# Reading an Interface: A Helical Minibinder on Prefoldin Subunit Beta

## The two chains and the site

The target is prefoldin subunit beta from an unclassified Methanosphaera, part of a chaperone that passes unfolded proteins to larger folding machines. The binder is a 94-residue minibinder. Everything said here about structure and binding is computed, not measured.

Target sequence: MDMPQNVQEQLNQFQQVQQQAQSIAMQKQTVTLQINEAKKALDELSKTDDDRDVYRTSGPLLIKTTKADSESELKDNIEMLEIRQKTIEKQEKRIASRLEELQESLQSAMNQMQQ

Starting binder sequence: SMREEVRELRRQVEEVRAVATTPVARELASRIRELADKGLGTEDSDKAGLGAVAQEADALWEQTFRSGVPLNDQIRKLLKILSLLIMVLQEAAS

Predicted complex (target, then binder):
Amino acid sequence: MDMPQNVQEQLNQFQQVQQQAQSIAMQKQTVTLQINEAKKALDELSKTDDDRDVYRTSGPLLIKTTKADSESELKDNIEMLEIRQKTIEKQEKRIASRLEELQESLQSAMNQMQQ
Amino acid sequence: SMREEVRELRRQVEEVRAVATTPVARELASRIRELADKGLGTEDSDKAGLGAVAQEADALWEQTFRSGVPLNDQIRKLLKILSLLIMVLQEAAS
């Protein structure tokens, strides 16, 4: 079916924004999982003795550290990820609004084709 | 006051860049500084331009996070600053 160029451009935009919505949903899922994993690790660490040996990975290396340093790193990591989560949530709202706009514009353009 | 917020974030990036301990942290800081400068060089009325800078900043965040670079204190601080920059630019572009 031959479509007018403006309708085809709006359809292309709609599909592009839809792919962005899928991408942002995946990013949100990843960040949320990592926040929950970091909070779980922080909770488990709070239940250990202060003198317990703590290790972290760095590439192929296992590096000895302290409970205090590990708690500080986990809290800072959570803070970084929570700020990112807020950014993603704002992007999600804008994408949803943009999809609604494109859907209405596409419907209007298609209705004009039938006239 | 988008400009005041961007200038403050730029200052914080420069503080990290000045004491960067790895080439990765120094390069990330330089790239964030460049994005802040693009934002400052974009007129407040140029919403599309501000949005484009925000998109570049967002891509940098994702590229850095997905690259597998070890998240040391400096990288985490730079990513926090970058997230805040993205939010300021997106708000200004809306």
């Amino acid at each position: 079916m031959d479509m007018p160029q403006n309708v085809q451009e709006q359809l292309n935009q709609f599909q592009q924004v839809q792919q962005q919505a899928q991408s942002i949903a995946m990013q949100k899922q990843t960040v949320t999982l990592q926040i929950n994993e970091a909070k779980k690790a922080l909770d488990e660490l709070s239940k250990t003795d202060d003198d317990r040996d703590v290790y972290r990975t760095s590439g192929p290396l296992l590096i000895k550290t302290t409970k205090a340093d590990s708690e500080s790193e986990l809290k800072d990591n959570i803070e970084m990820l929570e700020i990112r989560q807020k950014t993603i949530e704002k992007q999600e709202k804008r994408i949803a609004s943009r999809l609604e706009e494109l859907q209405e514009s596409l419907q209007s353009a298609m209705n004009q084709m039938q006239q | 006051s988008m400009r005041e917020e961007v200038r403050e974030l730029r200052r914080q990036v420069e503080e990290v860049r000045a004491v960067a301990t790895t080439p990765v942290a120094r390069e990330l800081a330089s790239r964030i500084r460049e994005l802040a400068d693009k934002g400052l060089g974009t007129e407040d009325s140029d919403k599309a331009g501000l949005g484009a800078v925000a998109q570049e900043a967002d891509a940098l965040w994702e590229q850095t996070f997905r690259s597998g670079v070890p998240l040391n204190d400096q990288i985490r601080k730079l990513l926090k600053i970058l997230s805040l920059l993205i939010m300021v630019l997106q708000e200004a572009a809306s």

The site lies mainly on two target helices, one contributing residues between Gln16 and Ala38, the other residues between Glu73 and Arg98. A short strand stretch, Arg56 to Ser58, adds to it. The binder meets this surface with its helices 3 and 4. In the starting model, binder Asp58 and Glu62 form salt bridges with the target's Arg84, Trp61 packs against that same arginine, Phe65 rests on the target's Gln34 and Leu81, and Arg76 pairs with the target's Asp76. Further along helix 4, Gln90 reaches the target's Gln91 and Arg94.

## Helix 4: Gln90 and Arg76

If the binder carried Gln90 to Ala, would its predicted binding to the target get stronger?

Result: No, predicted binding stays about the same, and the starting design remains the best design so far. Gln90 packs on the target's Gln91 and hydrogen-bonds to its Arg94. Ala90 keeps only a backbone hydrogen bond to Arg94. The lost side-chain contacts seem to contribute little in this model.

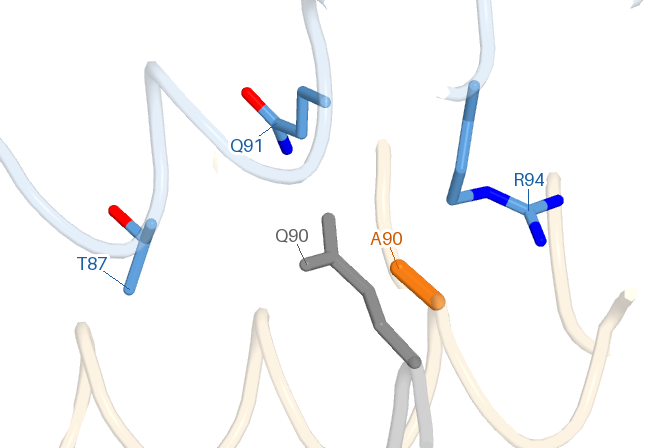
Gln90 to Ala, with the old side chain in gray, the new one in orange and the target's Thr87, Gln91 and Arg94 in blue. Here and below, any dashes link polar atoms that lie close in one sampled model; the text goes by what most predictions agree on, which may be fewer bonds.

In terms of predicted binding, is the Arg76 to Tyr variant an improvement or a regression?

Result: A regression, so the mutation is dropped. Arg76 packs on the target's Asp76 and Asn77 and forms a salt bridge with Asp76. Tyr76 instead hydrogen-bonds to the target's Glu79 and packs on Glu79, Met80 and Ile83, in a shifted pose. A likely reason is that tyrosine has no positive charge to offer Asp76.

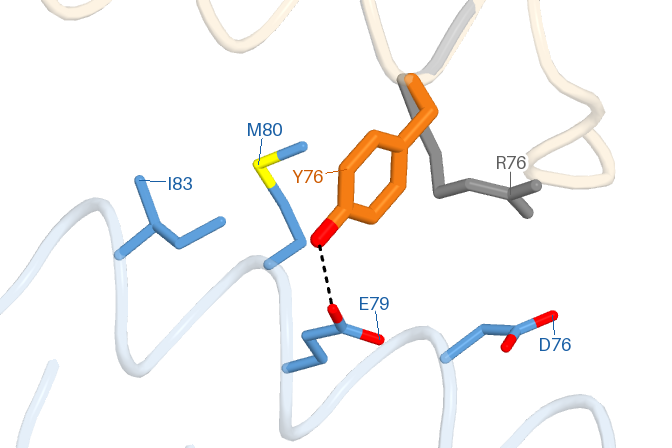
Arg76 to Tyr, the old binder laid onto the new pose, with the target's Asp76, Glu79, Met80 and Ile83.

## Helix 3: Trp61 and Phe65

Identify the impact of Trp61 to Arg on the predicted binding strength of this binder.

Result: Predicted binding strength decreases sharply, and the best design so far stands. Trp61 packs on the target's Arg84. With Arg61 the prediction settles on no reliable arrangement, so there are no new contacts to interpret. The loss of a broad aromatic surface probably matters.

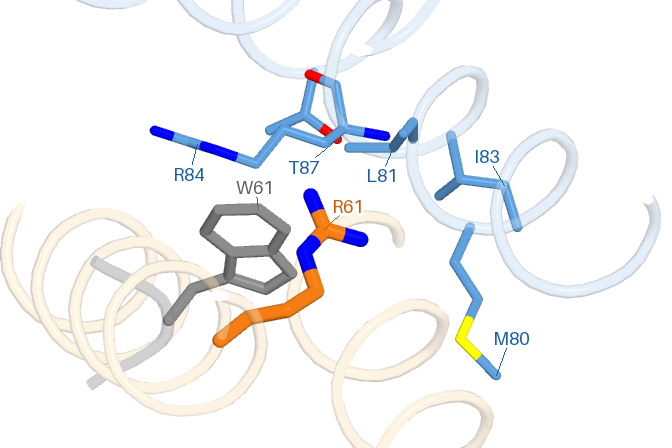
Trp61 to Arg, with the target's Met80, Leu81, Ile83, Arg84 and Thr87.

Describe the change in predicted affinity resulting from Phe65 to Tyr.

Result: Predicted affinity rises, and this candidate becomes the best design so far. Phe65 packs on the target's Gln34 and Leu81; Tyr65 keeps both and adds Met80. Nearby, binder Trp61 now also packs on Leu81. The slightly larger ring, still aromatic, may simply cover more of the surface.

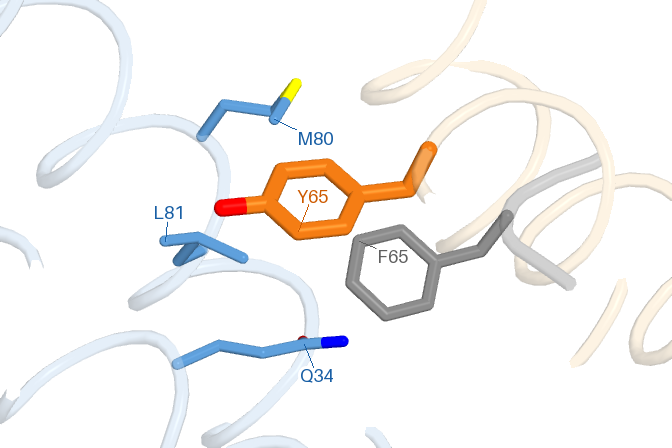
Phe65 to Tyr, with the target's Gln34, Met80 and Leu81.

## Helix 4 again: Arg76 and Ser83

With Tyr65 in place, would Arg76 to His make predicted binding stronger?

Result: No, it is predicted to weaken. Arg76 now packs on the target's Asp76 and Met80, with a salt bridge to Asp76 and a hydrogen bond to Asn77. His76 still packs on Asp76, Asn77 and Met80 and hydrogen-bonds to the backbone of Asn77, but the salt bridge is gone. That loss is the plausible cause, and Arg76 stays.

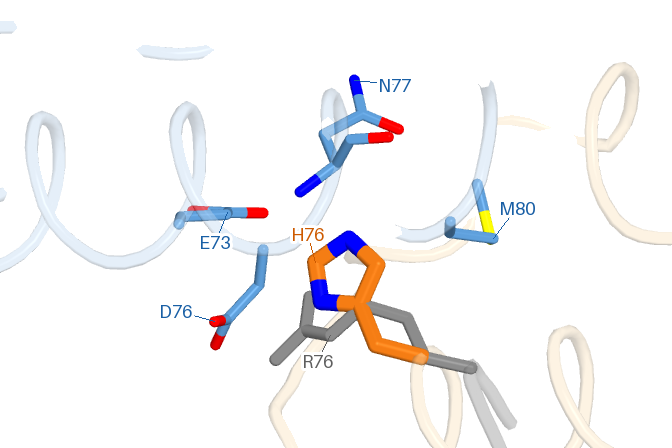
Arg76 to His, with the target's Glu73, Asp76, Asn77 and Met80.

Is the Arg76 to Glu variant a predicted improvement or a regression over the best design so far?

Result: A regression, and a large one by prediction; the mutation is not kept. Glu76 packs on the same target residues, Asp76, Asn77 and Met80, but a salt bridge has become a meeting of two negative charges. Repulsion from Asp76 likely explains much of the drop, though the pose also shifts and other contacts change.

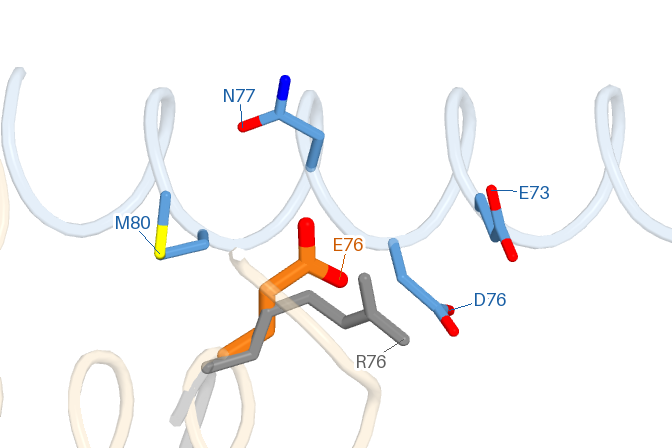
Arg76 to Glu, with the target's Glu73, Asp76, Asn77 and Met80.

Identify the impact of Ser83 to Asp on predicted binding strength.

Result: Predicted binding strength increases, and Asp83 is carried forward in the new best design so far. Ser83 only packs on the target's Arg84. Asp83 keeps that contact and adds a salt bridge, so the gain is probably one of charge: a negative group facing a positive one.

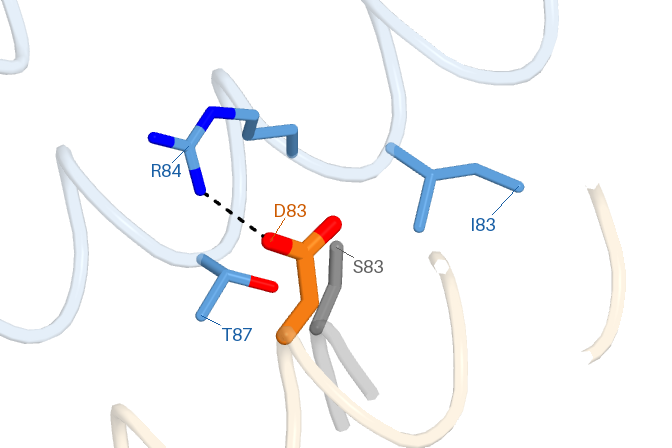
Ser83 to Asp, with the target's Ile83, Arg84 and Thr87.

## Helix 3 from Ala48 to Glu62

Describe the change in predicted affinity resulting from Trp61 to Glu.

Result: Predicted affinity falls steeply, and Trp61 is retained. The tryptophan packs on the target's Met80, Leu81 and Arg84. Glu61 gives no dependable pose, so its contacts cannot be read. Although glutamate's charge is opposite to that of Arg84, it lacks the aromatic surface that covers the neighboring Met80 and Leu81, a likely reason for the failure.

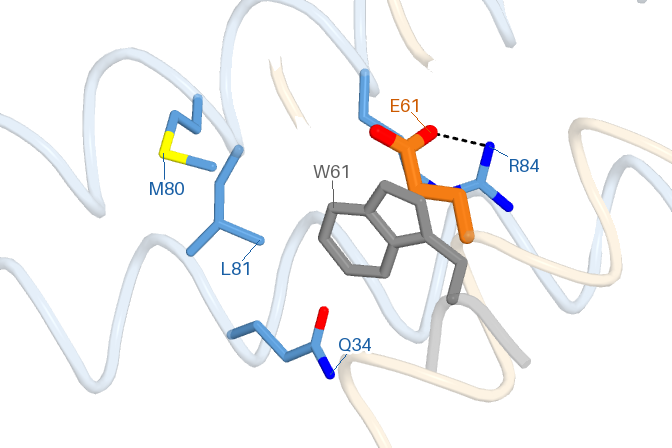
Trp61 to Glu, with the target's Gln34, Met80, Leu81 and Arg84.

If the binder carried Ala48 to Ser, would its predicted binding get stronger?

Result: No, the prediction stays about level, and the best design so far is unchanged. Ala48 just grazes the target's Gln16, and Ser48 makes no steady contact at all. A neighboring backbone hydrogen bond, from binder Lys47 to Gln16, also disappears. This edge of the interface appears to carry little weight.

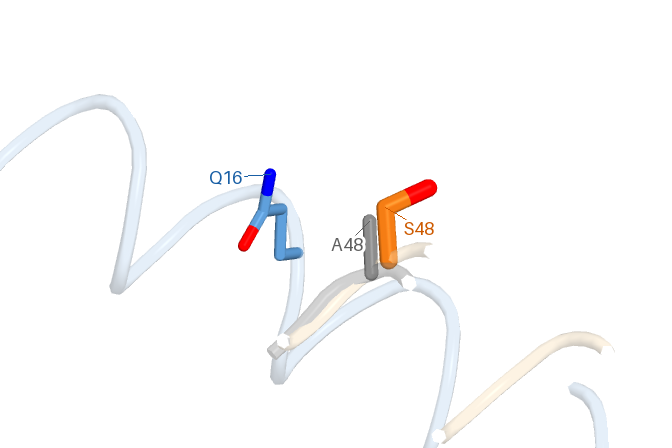
Ala48 to Ser, with the target's Gln16.

In terms of predicted binding, is Glu62 to His an improvement or a regression?

Result: A marked regression, so Glu62 stays. Glu62 hydrogen-bonds to the target's Gln34 and forms a salt bridge with Arg84. His62 keeps the bond to Gln34 and packs on Thr30, but loses the salt bridge. The missing negative charge is the likely cost, even though binder Asp83 gains a hydrogen bond to the target's Thr87.

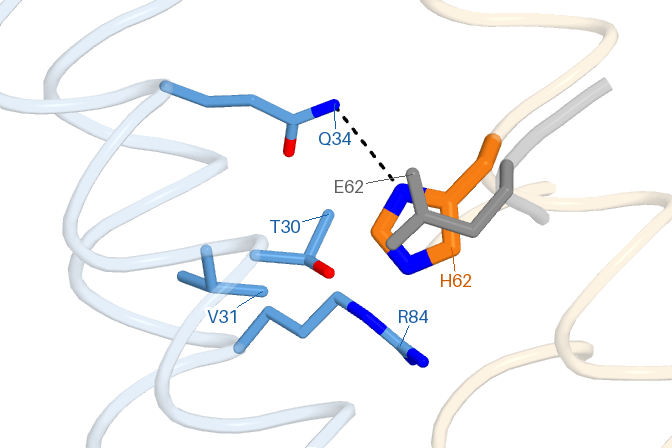
Glu62 to His, with the target's Thr30, Val31, Gln34 and Arg84.

Identify the impact of Trp61 to Phe on predicted binding strength.

Result: Predicted binding strength increases, making this the best design so far. Phe61 still packs on the target's Leu81 and Arg84, but gives up Met80. Elsewhere, binder Asp83 gains packing and a hydrogen bond to the target's Thr87. Phenylalanine preserves the aromatic character; why the smaller ring does better than tryptophan is not clear from the contacts.

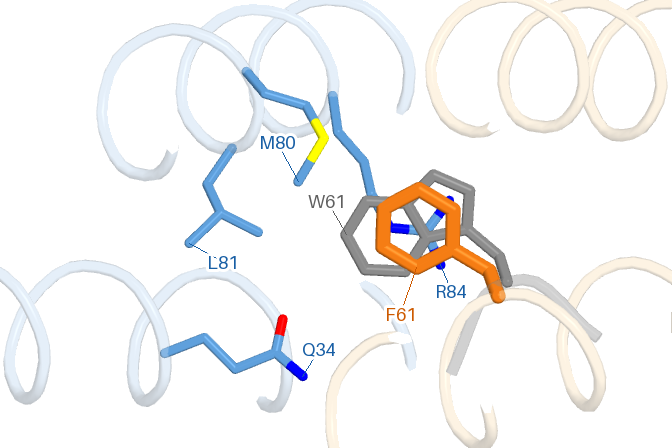
Trp61 to Phe, with the target's Gln34, Met80, Leu81 and Arg84.

## The end of helix 4: Glu91

Describe the change in predicted affinity resulting from Glu91 to Arg.

Result: Predicted affinity holds steady, and Glu91 remains in the best design so far. Glu91 packs on the target's Gln91 and Arg94, while Arg91 packs only on Arg94. Even a full reversal of charge makes little difference here, which suggests that this position is not decisive.

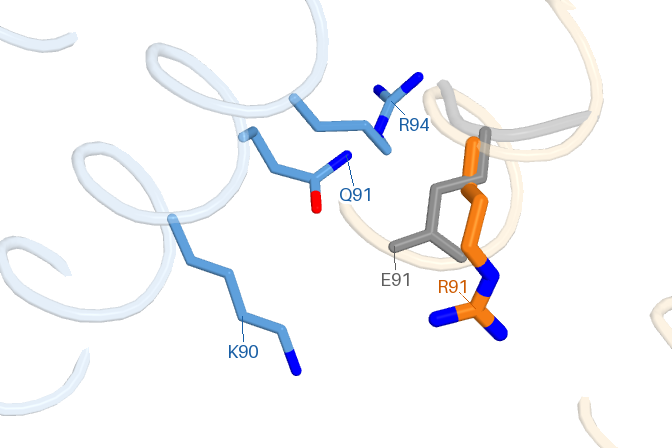
Glu91 to Arg, with the target's Lys90, Gln91 and Arg94.

## The core and start of helix 3: Tyr65, Glu62, Asp58 and Ala48

Would Tyr65 to Leu make the binder's predicted hold on the target stronger?

Result: No, it is predicted to weaken, and Tyr65 is kept. Leu65 still packs on the target's Met80 and Leu81 and gains Asn77, but no longer touches Gln34. The salt bridge between binder Glu62 and the target's Arg84 is lost too. The missing aromatic ring may be to blame, though the changes cannot be separated.

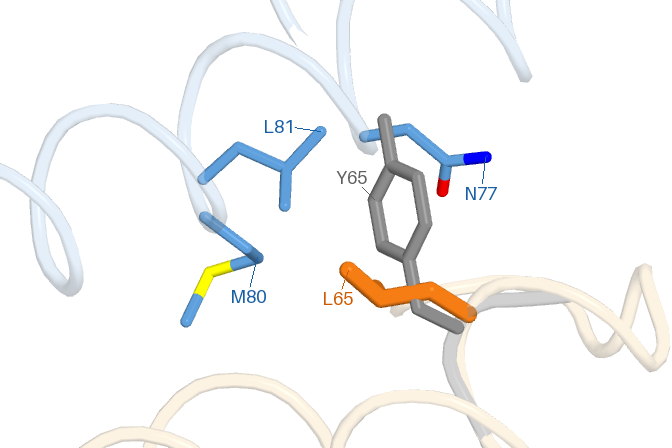
Tyr65 to Leu, the old binder laid onto the new pose, with the target's Asn77, Met80 and Leu81.

Is the Glu62 to Ser variant a predicted improvement or a regression?

Result: A severe regression in the prediction, so the best design so far holds its place. Ser62 loses both the hydrogen bond to the target's Gln34 and the salt bridge with Arg84, leaving only slight contact with Thr30. Serine is short and uncharged, which plausibly explains the loss.

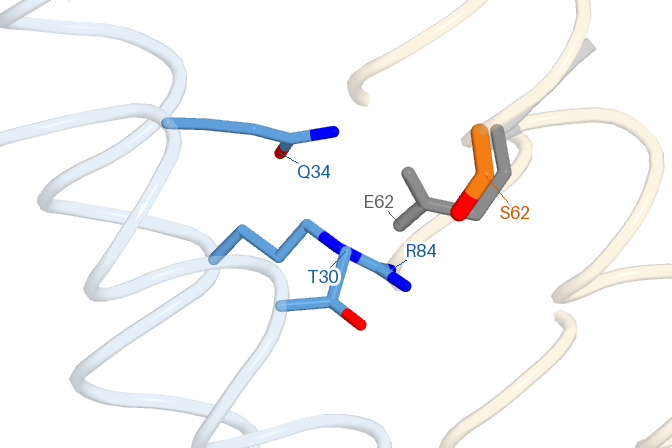
Glu62 to Ser, with the target's Thr30, Gln34 and Arg84.

Identify the impact of Asp58 to Glu on predicted binding strength.

Result: Predicted binding strength decreases greatly, and Asp58 stays. Both side chains pack on the target's Gln27, but Glu58 loses the salt bridge with Arg84, and binder Glu62 loses its own as well. The charge is unchanged, so the extra length is the probable problem.

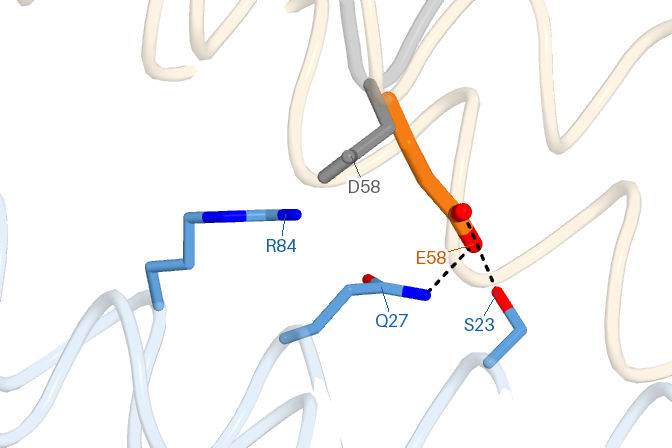
Asp58 to Glu, with the target's Ser23, Gln27 and Arg84.

Describe the change in predicted affinity resulting from Ala48 to Glu.

Result: Predicted affinity is essentially unchanged, and the mutation is not carried forward. Ala48 and Glu48 alike make only marginal contact with the target's Gln16, so the added size and charge find little to work with.

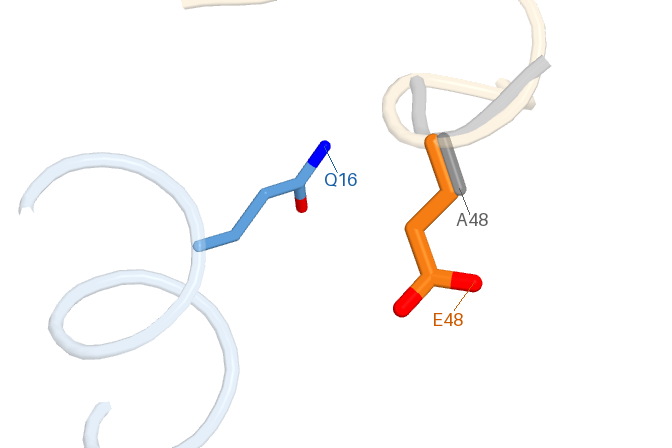
Ala48 to Glu, with the target's Gln16.

## The two edges: Gln90 and Lys47

In the current background, with Phe61, Tyr65 and Asp83, would Gln90 to Ala strengthen predicted binding?

Result: No, this time it is predicted to weaken, and Gln90 stays. Gln90 now hydrogen-bonds to the target's Gln27, whereas Ala90 only brushes Gln91. Binder Ser94 also loses its hydrogen bonds to the target's Arg94 and Arg98. Losing the polar side chain probably contributes, and the same mutation can evidently fare differently once its surroundings change.

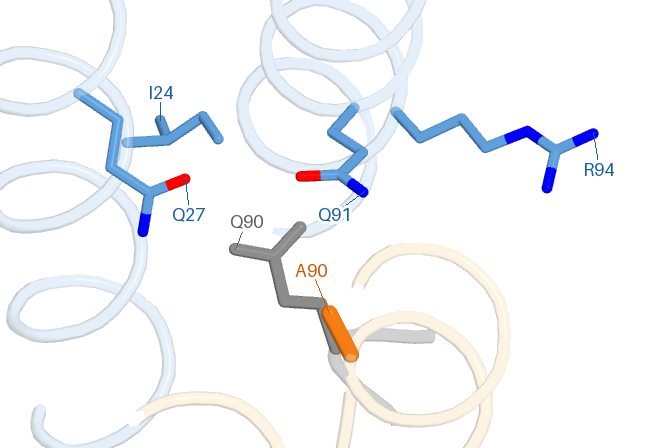
Gln90 to Ala in the later background, with the target's Ile24, Gln27, Gln91 and Arg94.

In terms of predicted binding, is Lys47 to Tyr an improvement or a regression?

Result: Neither; it is predicted to perform on par, and the best design so far is unchanged. Lys47 makes marginal contact with the target's Gln16, while Tyr47 gains a backbone hydrogen bond to it. That extra bond does not translate into a predicted gain.

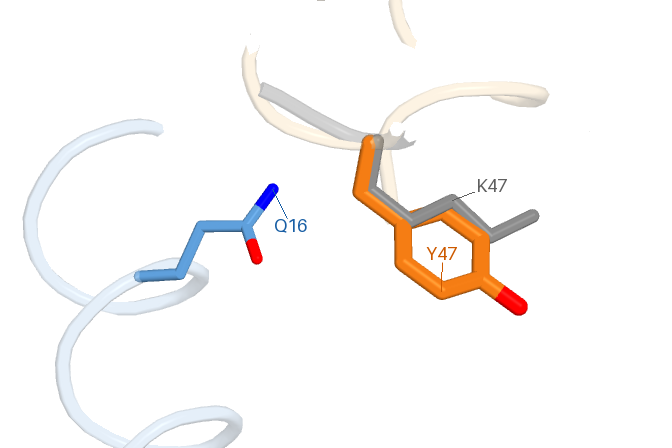
Lys47 to Tyr, with the target's Gln16.

## The whole interface

The overall best design carries Phe65 to Tyr, Ser83 to Asp and Trp61 to Phe. It is predicted to bind far better than the starting design, with a confidently modelled interface.

Final binder sequence: SMREEVRELRRQVEEVRAVATTPVARELASRIRELADKGLGTEDSDKAGLGAVAQEADALFEQTYRSGVPLNDQIRKLLKILDLLIMVLQEAAS

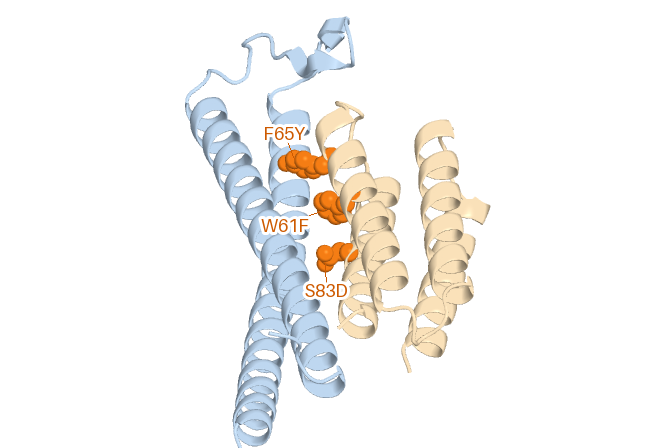
The whole final complex, target in pale blue and binder in pale orange, with the side chains that differ from the start as orange spheres.

## What this target wants from a binder

The predictions favor negative side chains around the target's Arg84. Asp58, Glu62 and Asp83 all pair with it in the final model, and length matters at position 58, where aspartate is strongly preferred to glutamate. At position 62, glutamate also reaches Gln34, and neither histidine nor serine replaces it.

Between these charges, the predictions favor aromatic rings over the target's Met80 and Leu81. Position 61 does best with phenylalanine, then tryptophan, and tolerates neither arginine nor glutamate. Position 65 favors tyrosine over phenylalanine, and also over leucine, though that last comparison involves other lost contacts.

On helix 4, position 76 favors arginine, whose positive charge suits the target's Asp76. Tyrosine and histidine fare worse, and glutamate is best avoided. Gln90 is worth keeping in the final background, although its value depends on context. Positions 47, 48 and 91 appear tolerant of the mutations tried, so the predictions point to the central charges and rings as the features to protect first.